# Recognition of a bacterial dehydratase by an antibody Fv

The target is a putative bacterial pterin-4-alpha-carbinolamine dehydratase.

Target sequence, whose residues carry no prefix: MTRPQIPDTAIPDGWTRDGDAIARRFTFANFSQAWGFMSRVALLAEAADHHPDWRNVWNRVDIRLTTHDAGGLTAKDTDLARAINDLKDDHRT

Starting Fv, with heavy (H:) and light (L:) chains each numbered sequentially: VH: EVQLVESGGGLVQPGGSLRLSCAASGFTVSDYFMHWVRQAPGKGLEWVAEFLLSADWTYYADSVKGRFTISADTSKNTAYLQMNSLRAEDTAVYYCAREPPPGPGYPPNGGFLYWGQGTLVTVSS VL: DIQMTQSPSSLSASVGDRVTITCRASQSVDDLLAWYQQKPGKAPKLLIYSASTLQSGVPSRFSGSRSGTDFTLTISSLQPEDFATYYCQQLFSIRWTFGQGTKVEIK

Predicted starting complex, target first:
Amino acid sequence: MTRPQIPDTAIPDGWTRDGDAIARRFTFANFSQAWGFMSRVALLAEAADHHPDWRNVWNRVDIRLTTHDAGGLTAKDTDLARAINDLKDDHRT
Amino acid sequence: EVQLVESGGGLVQPGGSLRLSCAASGFTVSDYFMHWVRQAPGKGLEWVAEFLLSADWTYYADSVKGRFTISADTSKNTAYLQMNSLRAEDTAVYYCAREPPPGPGYPPNGGFLYWGQGTLVTVSS
Amino acid sequence: DIQMTQSPSSLSASVGDRVTITCRASQSVDDLLAWYQQKPGKAPKLLIYSASTLQSGVPSRFSGSRSGTDFTLTISSLQPEDFATYYCQQLFSIRWTFGQGTKVEIK
Repeated sequence: MTRPQIPDTAIPDGWTRDGDAIARRFTFANFSQAWGFMSRVALLAEAADHHPDWRNVWNRVDIRLTTHDAGGLTAKDTDLARAINDLKDDHRT
Repeated sequence: EVQLVESGGGLVQPGGSLRLSCAASGFTVSDYFMHWVRQAPGKGLEWVAEFLLSADWTYYADSVKGRFTISADTSKNTAYLQMNSLRAEDTAVYYCAREPPPGPGYPPNGGFLYWGQGTLVTVSS
Repeated sequence: DIQMTQSPSSLSASVGDRVTITCRASQSVDDLLAWYQQKPGKAPKLLIYSASTLQSGVPSRFSGSRSGTDFTLTISSLQPEDFATYYCQQLFSIRWTFGQGTKVEIK
């Protein structure tokens, strides 16, 4: 299967290529803020019908996006990554 | 007093294996984010791995992924770095390091507050 | 990975001099940057975290600042114990990277 190439310029700010995925770490002052962020990401993922592979310990949220059916990155991944970035930017103090 | 002591370094041939120890005192090794960092002779610092033993959390630099594995003996309050398929470029002083505690009064990702004194690994024919 | 480029690679200075070391990130790392001091044969010592916050017990002559992706460590009046190599480290991505180091030598 020939996988479409997502160029590095299409990867949103803060995300890095990690094998067949893109990944980003989000860090918060405490667990409550991390959980609030994750809750909003969950809603974005449900609306997009595209779900992250992610992990949380205390104030760290590691999010990894890939498209399993395509064997790599698609616009679903970069679109969701961009929407997640918009959530983080709106949380500015 | 928080202390970290690395041991287990030595001379090993390319393709060989070595296990390093990071013995912790003054805190429970499984309760903090910890890291391995290495420094080749005369060179800069290179991050090797992140781990949190209580959460079975590990993350490795690409240069060592698949060759290095973290484990622990909690009864000895000690973490281990199993290094397999060693290469000349793995020659370095290896440090274990600990982050500050999480929570109020401590920043997220606040750097490596405590370090051991390091143990030298030489990979040479 | 995020590349961290320090400049200069080395410098010579006298006691009392103001010393400035810079570190440039290849992309935004927010304020998630630390500075370390390392003397020969010793482990690194954390000086500054969150770009500009001084670690407890570090002399006030050390300071850090950020302008975009450029970070600066300043020693306002160099002391004899400050001759060492200094490293920056980004703590933003999932793989934390160090700059290549800046050696501060006696003139």

All structures here are computed, and every binding outcome is a prediction drawn from a modeled interface, not a measurement.

## Candidate 1

All told, the H:p.Pro108Lys variant is predicted to bind more strongly than the starting Fv, and it becomes the working design. In CDR-H3, proline and lysine both rest against Thr27 and Phe28. The contacts do not explain the gain, though removing proline may let the loop settle more easily.

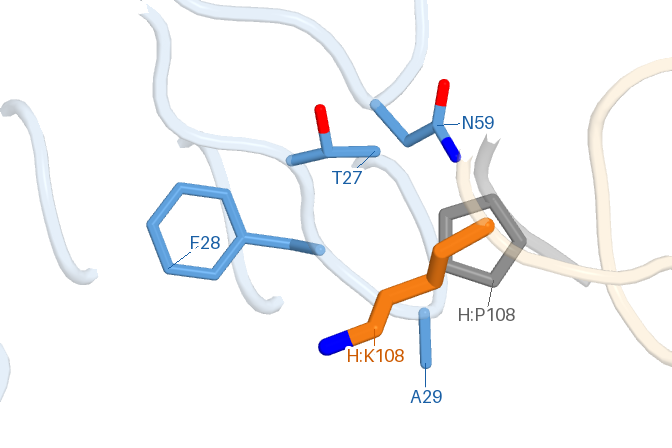
H:p.Pro108Lys, with the old side chain gray, the new one orange, and target residues Thr27, Phe28, Ala29 and Asn59 blue. These views use one predicted model apiece and draw its polar contacts as dashes; only those that persist from model to model count as bonds in the text.

## Candidate 2

With H:p.Tyr32Phe and H:p.Phe33Leu, the predicted hold on the target loosens greatly, and both are discarded. In CDR-H1, H:Tyr32 only grazes Trp58, whereas H:Phe33 lies against Val57, Trp58 and Arg60. Losing the latter ring is a plausible cause, but the changes are not separated and the variant cannot be placed reliably.

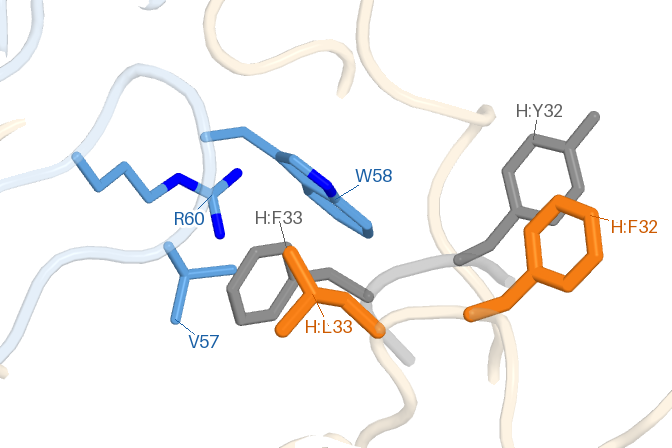
H:p.Tyr32Phe and H:p.Phe33Leu beside Val57, Trp58 and Arg60.

## Candidate 3

With H:p.Phe33Trp and H:p.Glu99Phe introduced, predicted affinity holds about steady, so the working design stands. Tryptophan keeps Val57 and Arg60 but leaves Trp58. In CDR-H3, H:Glu99 gives up its salt bridge to Arg60, and phenylalanine finds no lasting partner. Either that bridge is dispensable here or the larger ring compensates.

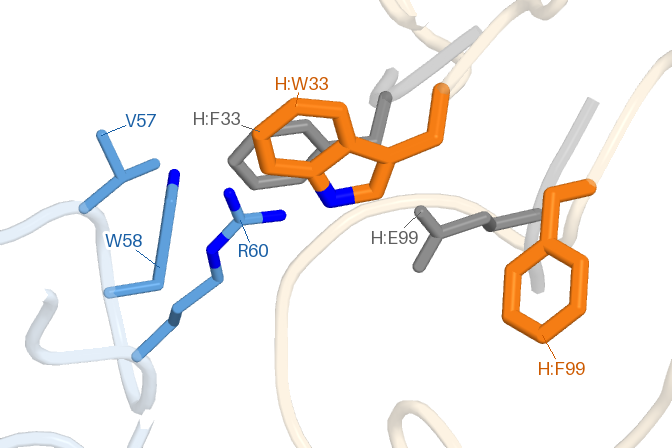
H:p.Phe33Trp and H:p.Glu99Phe beside Val57, Trp58 and Arg60.

## Candidate 4

H:p.Phe33Tyr appears to impair modeled binding severely and is not kept. The ring still meets Val57 and Arg60 but loses Trp58, and the binder shifts. Although new contacts form elsewhere, H:Glu50 loses its salt bridge to Arg60, and H:Leu52 leaves Val57 and Trp58. The added hydroxyl may not fit the existing arrangement.

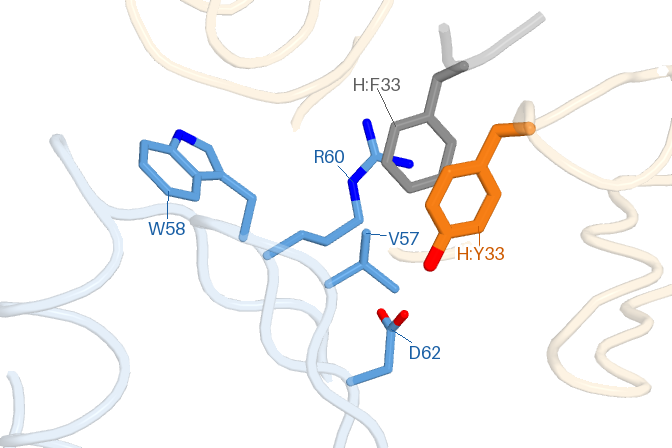
H:p.Phe33Tyr with Val57, Trp58, Arg60 and Asp62.

## Candidate 5

Overall, the variant with H:p.Asp56Gly and L:p.Ile94Pro is predicted to bind far more weakly and is dropped. H:Asp56 in CDR-H2 has no stable contact, while L:Ile94 in CDR-L3 sits on strand residues Asp18, Ala23, Arg24 and Arg25. No dependable model of the new complex emerges. Glycine frees a backbone and proline restricts it, so either could distort its loop.

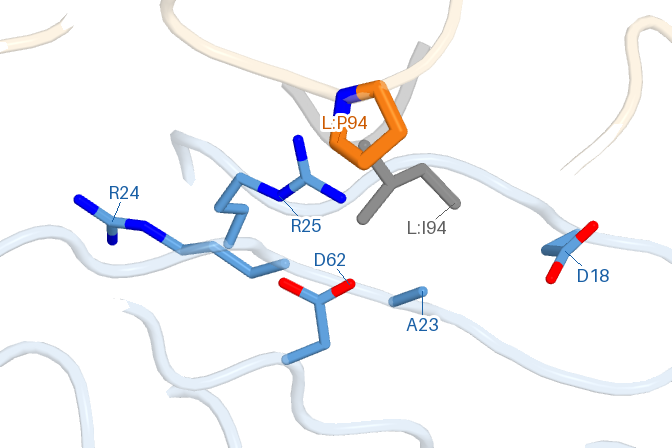
L:p.Ile94Pro laid onto the earlier design's pose, near Asp18, Ala23, Arg24 and Arg25.

## Candidate 6

With L:p.Ile94Phe, the computed hold on the target is essentially unchanged, and isoleucine stays. The ring keeps Ala23 and Arg25 but not Asp18 or Arg24. Hydrogen bonds appear from the H:Ala55 backbone to Arg55 and from H:Tyr59 to Asp62, perhaps offsetting that loss.

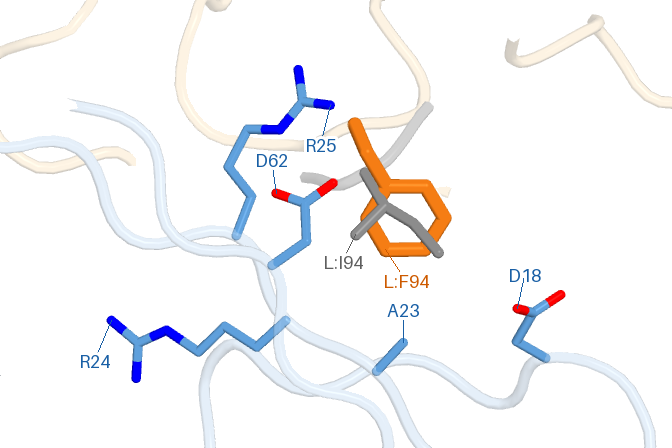
L:p.Ile94Phe with Asp18, Ala23, Arg24 and Arg25.

## Candidate 7

With H:p.Trp57His introduced, predicted affinity falls, so tryptophan remains. This CDR-H2 indole spans strand residues Arg55, Val57, Arg60 and Asp62, whereas histidine only hydrogen-bonds to Arg55. The H:Glu50 bridge to Arg60 and the packing of H:Leu52 also disappear. A small polar ring seems a poor substitute for broad coverage of this surface.

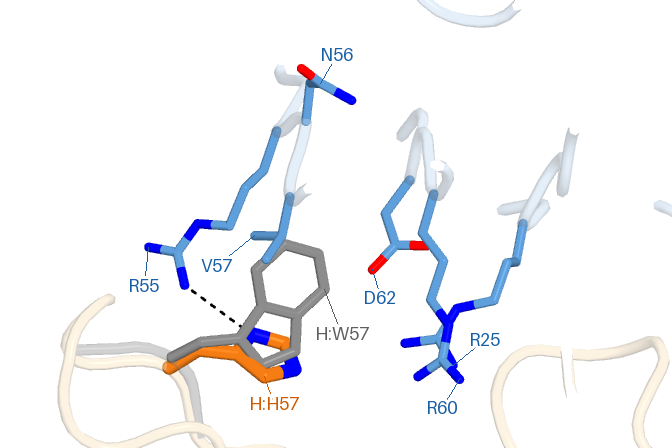
H:p.Trp57His with Arg55, Val57, Arg60 and Asp62.

## Candidate 8

H:p.Phe112Leu appears to have little effect on modeled binding and is not adopted. Neither side chain at this CDR-H3 position steadily engages the target. Elsewhere, hydrogen bonds form to Arg55 and Asp62 while H:Asn109 releases Thr27, an exchange that may roughly balance.

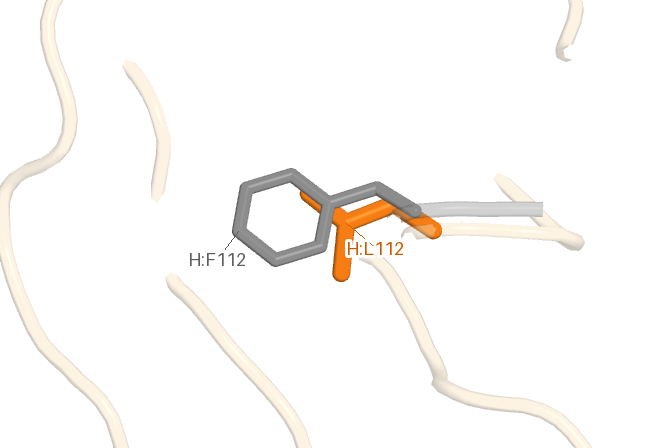
H:p.Phe112Leu, with no target residue close enough to draw.

## Candidate 9

All told, the variant with H:p.Trp57Met and H:p.Pro102Asp is expected to bind much more weakly and is set aside. It removes both the broad indole and a CDR-H3 proline that leans on Trp58. Either loss of packing could matter, but the new complex is too uncertain to interpret.

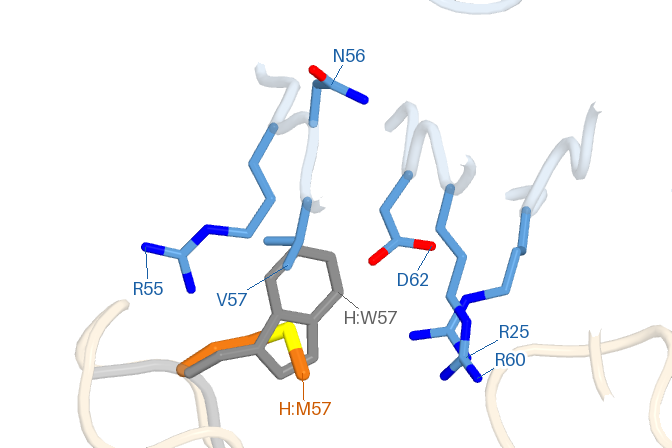
H:p.Trp57Met with Arg55, Val57, Arg60 and Asp62.

## Candidate 10

With H:p.Phe33Tyr and H:p.Leu52Gly, the predicted hold tightens, and both enter the working design. The binder shifts, and H:Tyr33 keeps only Arg60 among the old ring's partners. In CDR-H2, leucine's packing against Val57 and Trp58 gives way to a glycine backbone hydrogen bond with Arg55. H:Leu53 now covers Val57, H:Trp57 trades Val57 for Trp54, and H:Glu50 parts from Arg60.

Tyrosine alone does badly in candidate 4, so glycine makes the difference in its presence. Removing the leucine side chain probably gives the shifted binder room to settle.

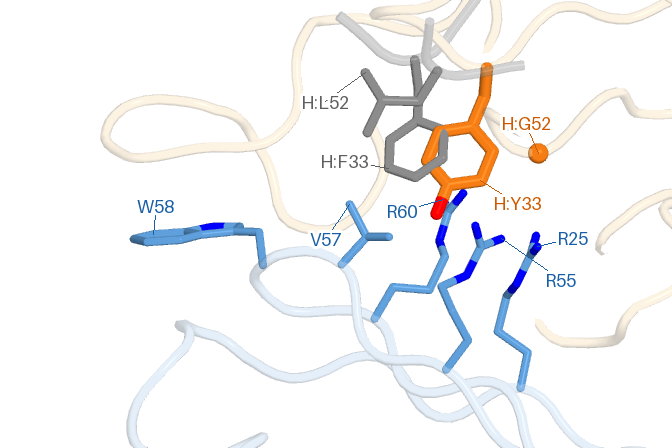
H:p.Phe33Tyr and H:p.Leu52Gly with Arg55, Val57, Trp58 and Arg60.

## Candidate 11

With H:p.Tyr33Thr and H:p.Gly103Asn introduced, computed affinity falls steeply, and neither is retained. Threonine scarcely reaches Arg60, where the ring had rested. In CDR-H3, the glycine backbone's hydrogen bond to Trp58 gives way to a glancing contact from asparagine. Either loss could contribute.

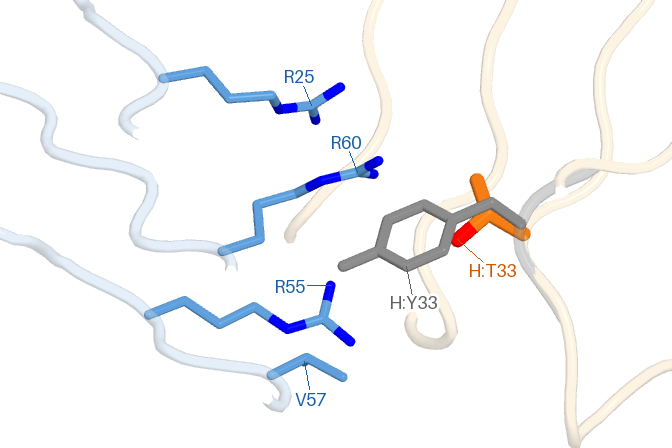
H:p.Tyr33Thr with Arg25, Arg55, Val57 and Arg60.

## Candidate 12

Together, H:p.Gly103Arg and H:p.Phe112Leu appear to improve modeled binding, and both join the working design. Arginine merely brushes Trp58, without glycine's hydrogen bond, and H:Leu112 still has no steady partner. However, H:Lys108 moves from Thr27 onto loop residues Ala29, Trp58 and Asn59, suggesting an indirect benefit through CDR-H3 shape. Leucine alone is neutral in candidate 8, but that background differs, so neither change can take sole credit.

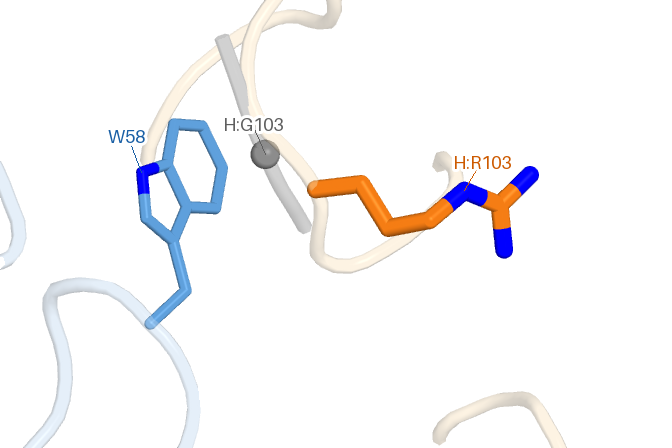
H:p.Gly103Arg beside Trp58.

## Candidate 13

On balance, the variant with H:p.Leu53Ile and H:p.Arg103Phe is predicted to bind more weakly and is discarded. Leucine fits against Val57, whereas isoleucine only skims it and Arg55. Phenylalanine, like arginine, hardly meets Trp58. The contacts point tentatively to poorer packing at Val57, despite a new hydrogen bond from H:Asn109 to Arg60.

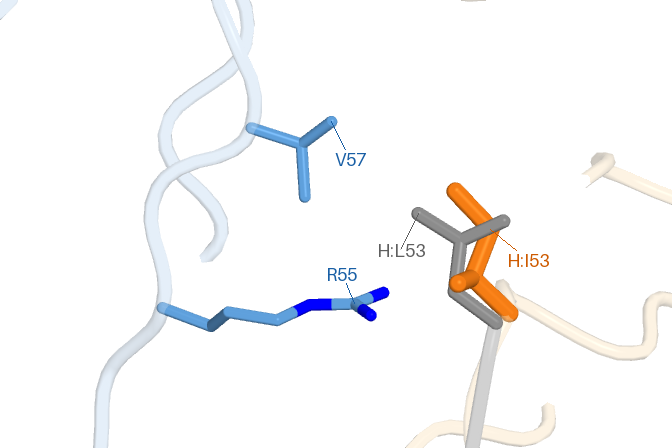
H:p.Leu53Ile beside Arg55 and Val57.

## Candidate 14

With H:p.Leu53Lys and H:p.Pro101Ala, the modeled hold loosens sharply, and the working design stands. Lysine forfeits close packing with Val57 and brings positive charge near Arg55. Alanine loses proline's faint contact with Trp58 and may relax CDR-H3, where H:Pro104 also leaves Trp58. The salt bridge from L:Arg95 to Asp18 breaks too, so several causes are possible.

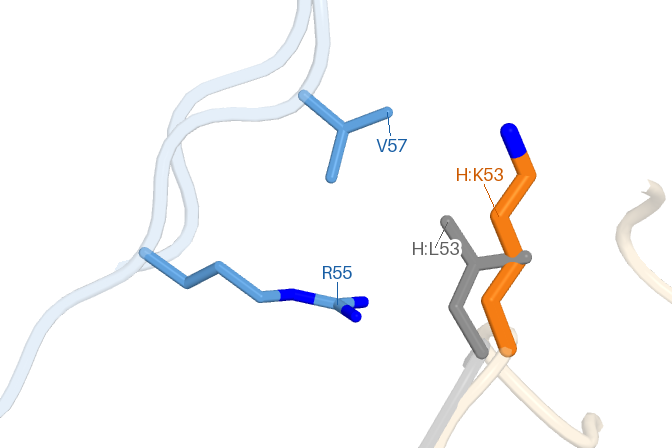
H:p.Leu53Lys beside Arg55 and Val57.

## Candidate 15

With H:p.Tyr33Gln introduced, predicted affinity drops greatly, so tyrosine stays. Glutamine only grazes Arg55 and Arg60, and a restored bridge from H:Glu50 to Arg60 does not make up the loss. This isolated change supports the inference that Arg60 favors an aromatic neighbor, whose flat face can support an arginine side chain.

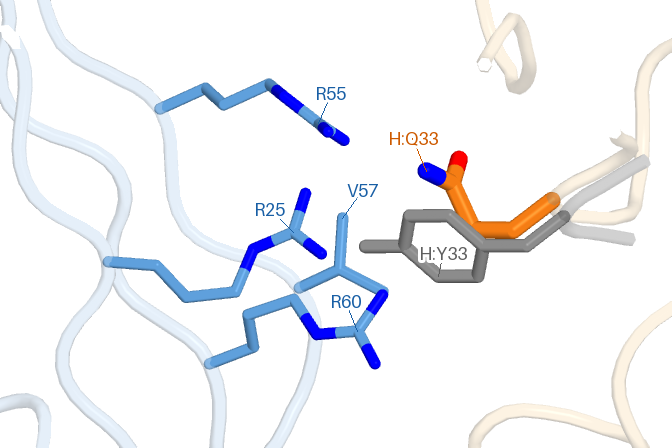
H:p.Tyr33Gln with Arg25, Arg55, Val57 and Arg60.

## Candidate 16

H:p.Asp56His with H:p.Tyr106Glu appears to impair computed binding, and the pair is not kept. Histidine exchanges aspartate's marginal contact with Arg64 for a hydrogen bond to Asp53. In CDR-H3, glutamate loses tyrosine's light touch on Trp58. H:Lys108 also leaves Asn59, and L:Arg95 loses its bridge to Asp18, which may outweigh the new bond.

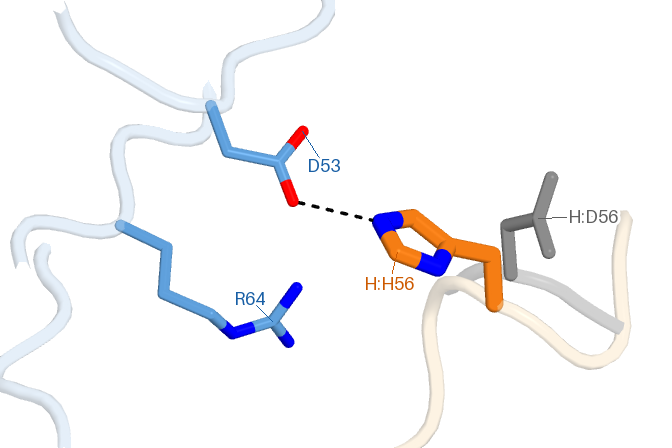
H:p.Asp56His beside Asp53 and Arg64.

## The resulting design

Candidate 12 is the best overall, with a confidently modeled interface and predicted binding far stronger than at the start. It carries H:p.Phe33Tyr, H:p.Leu52Gly, H:p.Gly103Arg, H:p.Pro108Lys and H:p.Phe112Leu.

Final sequence: VH: EVQLVESGGGLVQPGGSLRLSCAASGFTVSDYYMHWVRQAPGKGLEWVAEFGLSADWTYYADSVKGRFTISADTSKNTAYLQMNSLRAEDTAVYYCAREPPPRPGYPKNGGLLYWGQGTLVTVSS VL: DIQMTQSPSSLSASVGDRVTITCRASQSVDDLLAWYQQKPGKAPKLLIYSASTLQSGVPSRFSGSRSGTDFTLTISSLQPEDFATYYCQQLFSIRWTFGQGTKVEIK

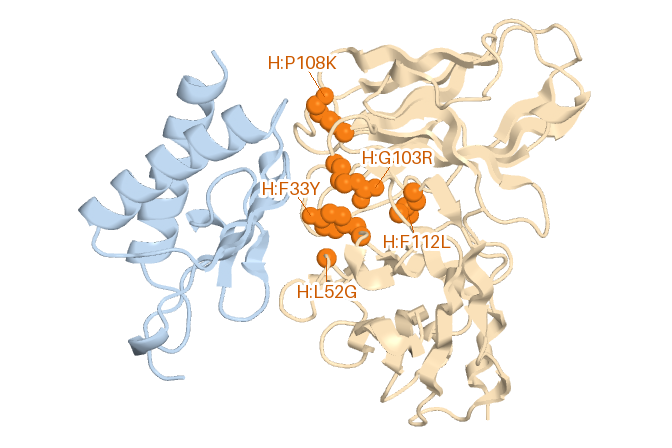
The final complex, with the target pale blue, the binder pale orange and side chains that differ from the start as orange spheres.

## What the target wants

The predictions favor broad packing across the target's strands: an aromatic ring at H:33 against Arg60, tryptophan at H:57 over Arg55 and Asp62, and probably leucine at H:53 against Val57. Tyrosine at H:33 is favored only alongside glycine at H:52, whose backbone meets Arg55.

Toward the target's loops, they favor lysine at H:108, with H:Arg103 and H:Leu112 as a pair. L:94 accepts isoleucine or phenylalanine. The best model also pairs H:Glu50 with Arg25, H:Glu99 with Arg60, and both framework H:Lys65 and L:Arg95 with Asp18, although none of these binder residues is tested alone.

The predictions argue against nonaromatic residues at H:33 and smaller ones at H:57. On evidence from paired changes only, they also discourage isoleucine or lysine at H:53 and proline at L:94. Where a large ring is lost from H:33 or H:57, a new hydrogen bond or salt bridge does not restore predicted affinity.